User: The target is an ASCH domain-containing protein from Agromyces agglutinans: MLGLVLDGAKRATASLVAEFAIEGQPLPRIGGHWIACDSTGRPRVILRSIELRIARFGDVDAAFAYDEGEDDRTLESWRENHRRYWQRVAPTLGFEWTEQHEIVLERFEVAWTAE
The starting design is a 69-residue minibinder: MKKVTIKFIFDGDGTEAFLDNGIRISLPSLSEILAIAQDDPDVTIESIEVDPDGRTVAEFTFPRVVIDD

Backbone model:
Amino acid sequence: MLGLVLDGAKRATASLVAEFAIEGQPLPRIGGHWIACDSTGRPRVILRSIELRIARFGDVDAAFAYDEGEDDRTLESWRENHRRYWQRVAPTLGFEWTEQHEIVLERFEVAWTAE
Amino acid sequence: MKKVTIKFIFDGDGTEAFLDNGIRISLPSLSEILAIAQDDPDVTIESIEVDPDGRTVAEFTFPRVVIDD
């Protein structure tokens, strides 16, 4: 994901509302900043949230899938990859994945990059 | 998702920073990071001090960090 962000292809990300609830964290807000680190834990970019929506899995639109910039950028690939990902990680977070879980659909811009 | 506190050490130009574990990183200048903190109430200014060597040392906490694996 970090390489796609730095290339400008990835301008959006999706997280489960349940992930924020489990961590005891508020949802992201427009104008909020976050840091993306590489696999060694080194900060590489500061991101600023510019658009937030809450949607269920079946309600995610093709434009969002394109802006997330992963795989072939299609909604079909987005659904298959995210279903597989959340089916795998939801039990590790203590809940069962269903398509009724609410998803934070976040668009962002790069506020700063290390290089 | 975690909070992270980053210690910045600005040696004249303010281009170097260190994580809590001592890993050296390159981050924005002091003026750039202060502008972010002014614009974003969730970015907390923990401290800004001058160390014995005359360098500005500042700590900022960001509310959300994601590690790319």
How does it sit on the target?

Model: It has no reliably predicted placement. All structures and outcomes here are computed, with no experimental check.

User: Is the binder mutant with I36→M and D39→Y worth pursuing?

Model: No, it is predicted to bind worse. Both positions lie in the first helix, but neither design settles into a pose, so contacts cannot explain why.

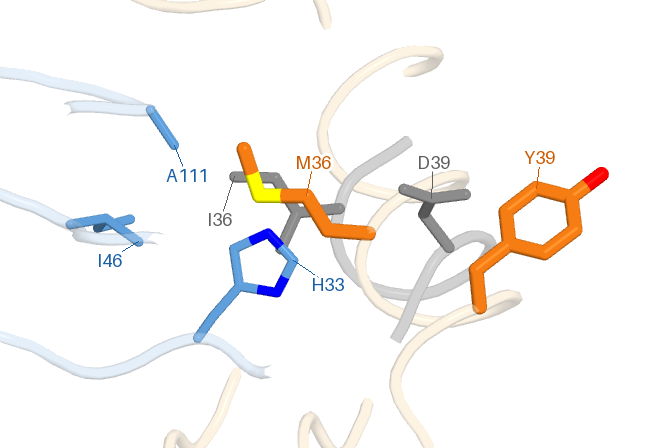
I36→M and D39→Y near target H33, I46 and A111, with old side chains gray, new ones orange and target residues blue. Each close-up shows one of several predicted models, with close polar atoms joined by dashes; the text follows the consensus of the predictions, so the two can differ.

User: Does S26→P reduce affinity?

Model: No, predicted affinity increases. A pose emerges, with this loop proline against target A114. Proline restricts the backbone, which may hold the loop in a useful shape. This mutant becomes the parent sequence.

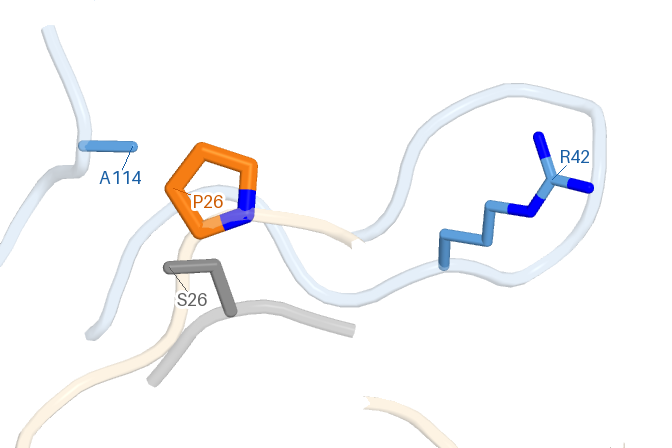
S26→P with target R42 and A114.

User: True or false: I25→V would outperform the parent sequence.

Model: False, they are predicted to tie. Either side chain on this third-strand site rests against target R42, so isoleucine's extra carbon seems to add little. I25 stays.

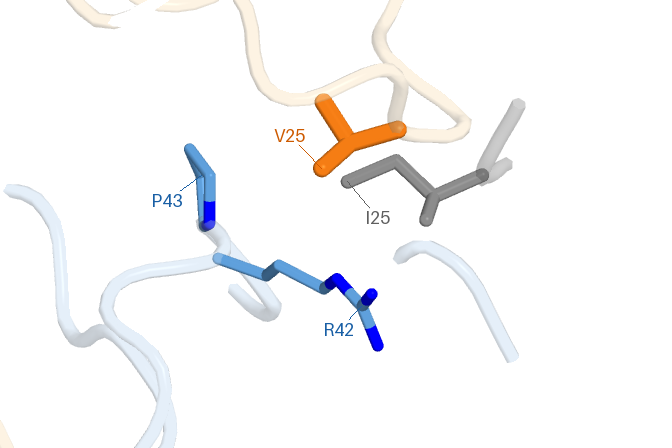
I25→V with target R42 and P43.

User: After I23→L and E32→A, does the binder attach better?

Model: No, it is expected to attach less well, and its placement becomes uncertain. In the parent sequence, strand residue I23 leans on target R42 and helix residue E32 grazes target W112. Either mutation could be responsible.

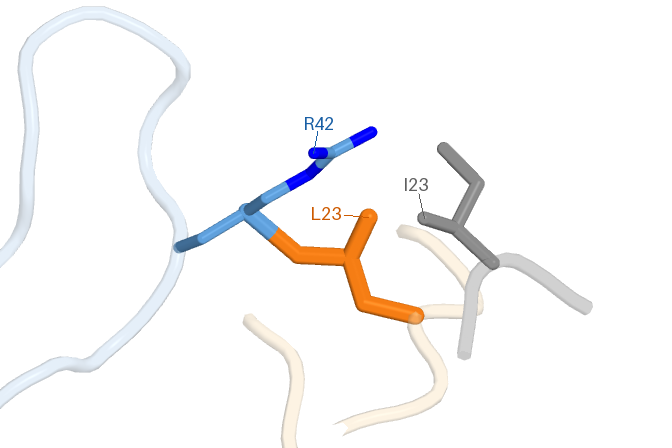
I23→L with target R42.

User: Is I23→M with I36→A worth pursuing?

Model: No, predicted binding is far worse, with no dependable pose. Besides changing the residue against target R42, it removes I36's packing on target H33 and I46. Alanine may be too small there, though the two effects cannot be separated.

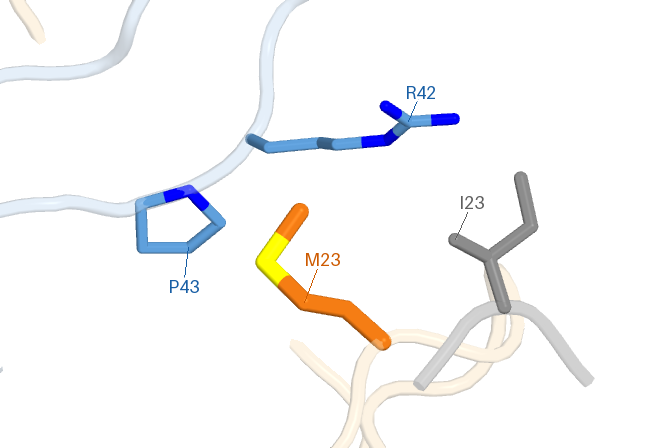
I23→M laid onto the earlier design's pose, with target R42 and P43.

User: Do I6→M and D40→E reduce affinity?

Model: Yes, predicted affinity falls sharply and the pose is lost. I6, on the first strand, only brushes target I35 and P43. Loop residue D40 forms a salt bridge with target R29 and hydrogen bonds to target H33. Glutamate keeps the charge but may overreach that arrangement; I6→M could also contribute.

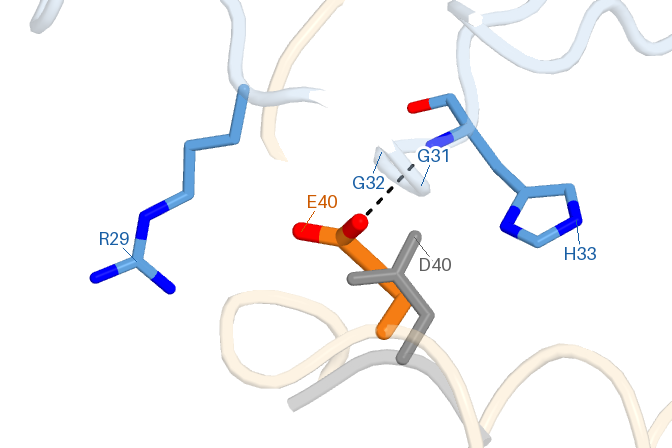
D40→E with target R29, G31, G32 and H33.

User: True or false: V4→L would beat the parent sequence.

Model: False, a tie is predicted. The longer first-strand side chain just reaches target I35 and P43, but other contacts fade, including binder V65 on target I35, perhaps cancelling any gain. V4 stays.

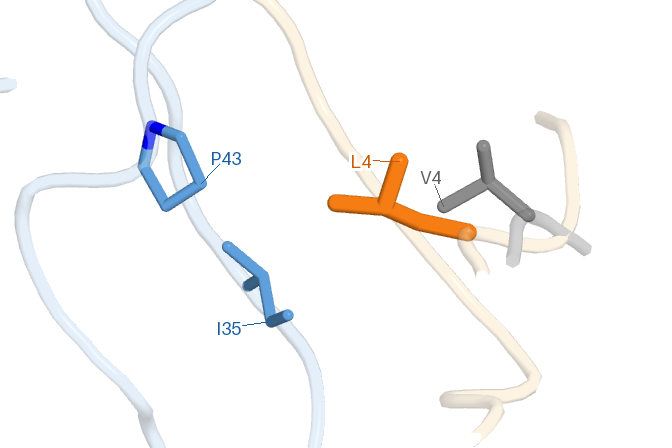
V4→L with target I35 and P43.

User: Does the binder attach better after P28→L?

Model: No, modelled attachment weakens. Loop residue P28 lies against target W112, whereas the mutant has no clear pose. In this parent sequence, the loop may depend on proline's rigidity.

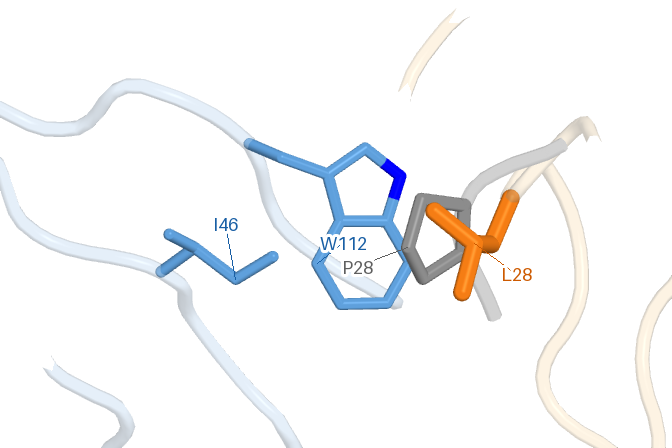
P28→L with target I46 and W112.

User: Is V66→Y with I67→V worth pursuing?

Model: Yes, it is predicted to bind better, and both mutations carry forward. Position 66, on the last strand, keeps its backbone hydrogen bonds to target I35 and C37, while its packing shifts from target M1 and W34 to W34 and A36. I67 lies against target S39 and G41; V67 only skims C37 through S39. The tyrosine ring may cover this strand pairing better, but its share is not isolated.

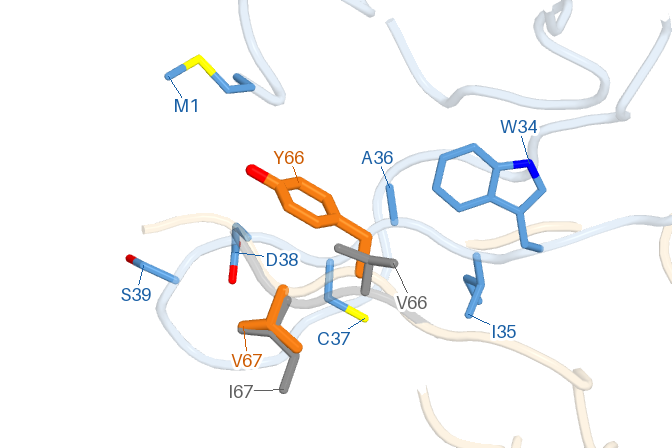
V66→Y and I67→V with target M1 and W34 through S39.

User: Do E32→W and R64→M lower affinity?

Model: Yes, computed affinity drops greatly, leaving no trustworthy pose. E32 hydrogen bonds to target W112. R64, on the last strand, packs against target P28 and W34, hydrogen bonds to S49 and forms a salt bridge with E106. The replacements cannot reproduce those polar interactions, a plausible cause.

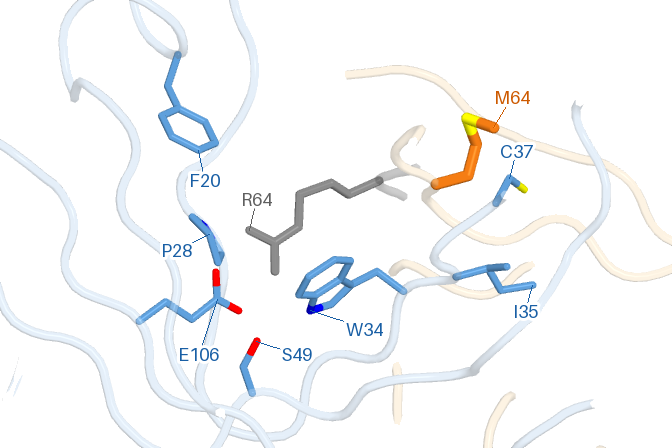
R64→M with target residues including P28, W34, S49 and E106.

User: True or false: L27→R would outperform the parent sequence.

Model: False, it is predicted to underperform. Loop residue L27 packs against target P43, while arginine finds no lasting partner. Binder L19, I23 and I25 also lose their contacts with target P43 or R42, suggesting that the charged residue shifts this face.

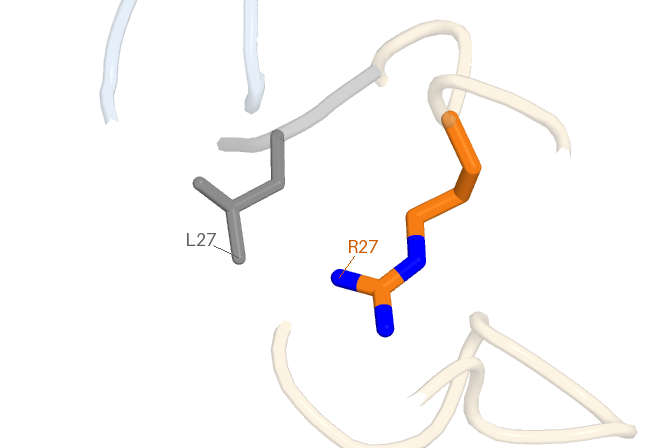
L27→R, with the old binder laid onto the new pose and no target residue close enough to draw.

User: After P26→S and D42→Q, is attachment better?

Model: No, it is predicted to be much weaker. Serine only grazes target A114, where proline packs. Neutral Q42 still touches target R29 but loses the salt bridge, and binder D40 loses its own bridge to R29. Both loop mutations probably cost something.

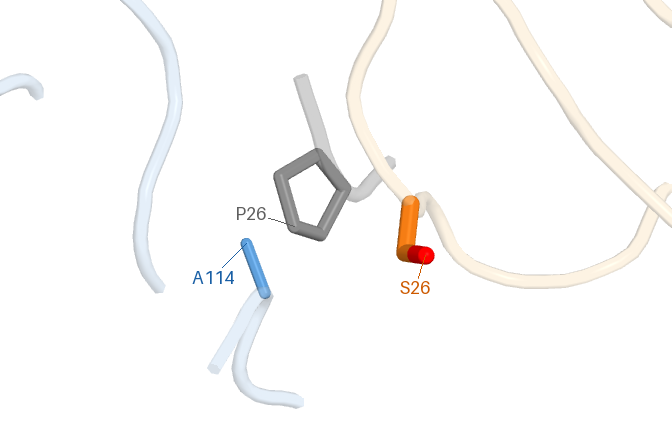
P26→S with target A114.

User: Is I23→L with P28→L worth pursuing?

Model: Yes, predicted binding improves, making this the parent sequence. Position 23 moves from target R42 to A114 and E115, and L28 keeps the contact with target W112. Binder V4 and I6 gain packing on target I35, while L27 leaves target P43, suggesting a resettled interface. Each mutation appears in an earlier losing mutant, so their value seems to depend on each other or on Y66 and V67.

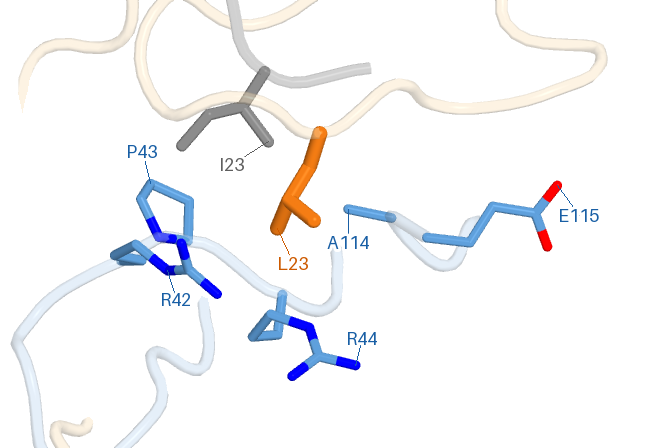
I23→L, with the old binder laid onto the new pose, near target R42, R44, A114 and E115.

User: Do N21→D and T56→P reduce affinity?

Model: Yes, predicted affinity decreases. Loop residue 21 goes from packing on target R42 to a salt bridge with it, which looks favorable. Position 56 has no steady target contact either way, but proline removes a backbone NH and may disturb the binder's fifth strand. The contacts leave the cause open.

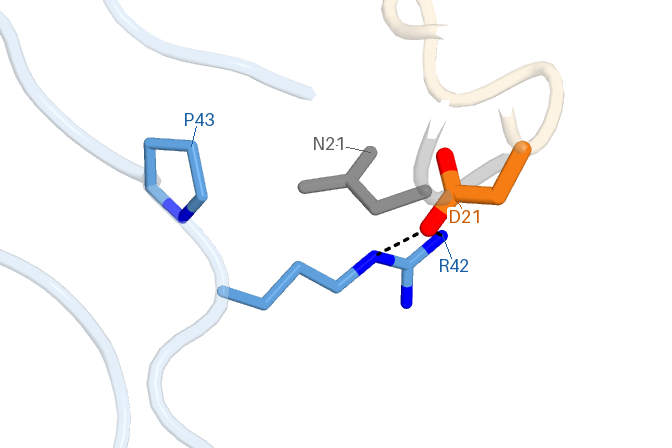
N21→D with target R42 and P43.

User: True or false: N21→R with R24→K would beat the parent sequence.

Model: False, it is expected to fall far behind, with no settled pose. R21 could be repelled by target R42, which N21 touches. Lysine might also disturb third-strand R24's salt bridge and backbone pairing with target E115.

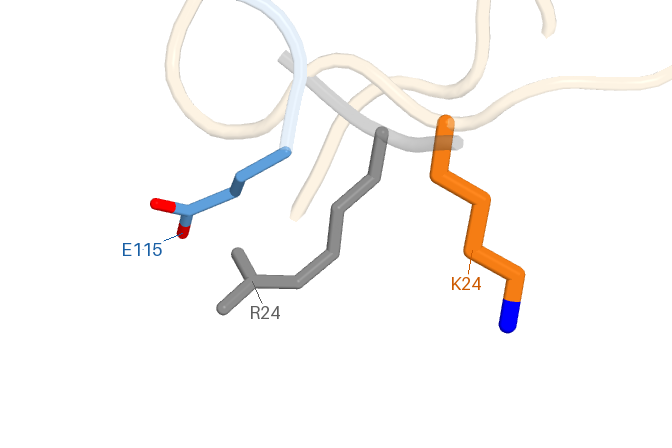
R24→K laid onto the earlier design's pose, with target E115.

User: Does the binder attach better after I25→F?

Model: Yes, modelled attachment improves, and F25 is kept. I25 touches target W112 and A114; phenylalanine also reaches R44, V45, I46 and T113. Its broad ring seems to fill a largely nonpolar patch that isoleucine only partly covers.

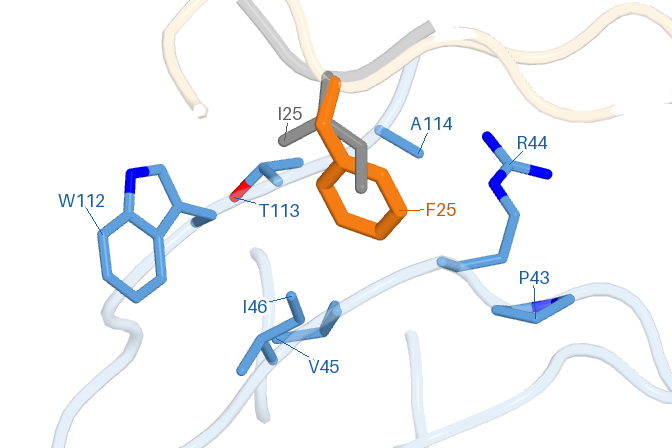
I25→F with target P43 through I46 and W112 through A114.

User: Is R24→K alone worth pursuing?

Model: Not for binding, which is predicted to be unchanged, so R24 stays. Lysine loses the salt bridge to target E115 but keeps the backbone hydrogen bond. The bridge thus seems dispensable, pointing to N21→R as the likelier problem in the earlier pair, though the parent sequence differs.

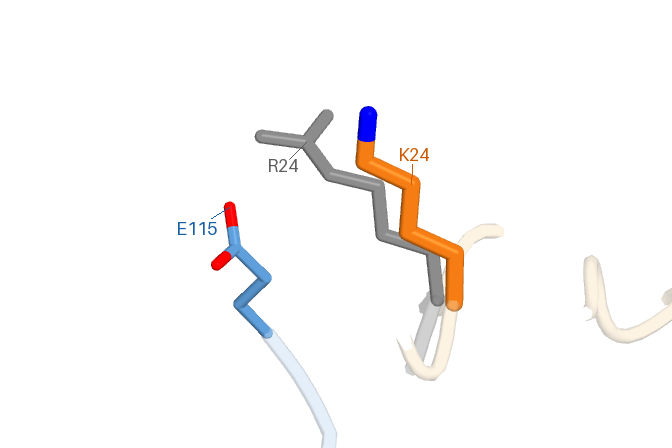
R24→K with target E115.

User: Which design is best overall?

Model: The one carrying I23→L, I25→F, S26→P, P28→L, V66→Y and I67→V: MKKVTIKFIFDGDGTEAFLDNGLRFPLLSLSEILAIAQDDPDVTIESIEVDPDGRTVAEFTFPRVYVDD
It has a confident modelled interface and is predicted to bind far better than the start.

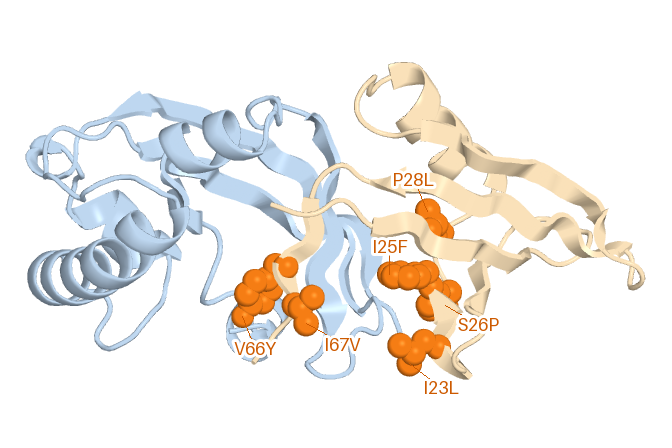
The final complex, target pale blue and binder pale orange, with side chains that differ from the start as orange spheres.

User: What does this target want from a binder?

Model: The predictions favor backbone pairing in two places: binder R64, Y66 and D68 along target I35 and C37, and binder R24 against target E115. Around these, they favor nonpolar cover: an aromatic ring at binder 25 between target I46 and W112, proline at 26, leucines at 23 and 28 in combination, and hydrophobic residues at 4, 6, 62 and 65 over target I35. Binder I36 covers target H33 and W112.

The favored designs also keep binder D40 and D42 beside target R29, and binder R64 beside target E106, although these are only changed in paired mutations. The predictions argue against arginine at binder 27 and, less certainly, against arginine at 21, alanine at 36, proline at 56, or lengthening or neutralizing those aspartates.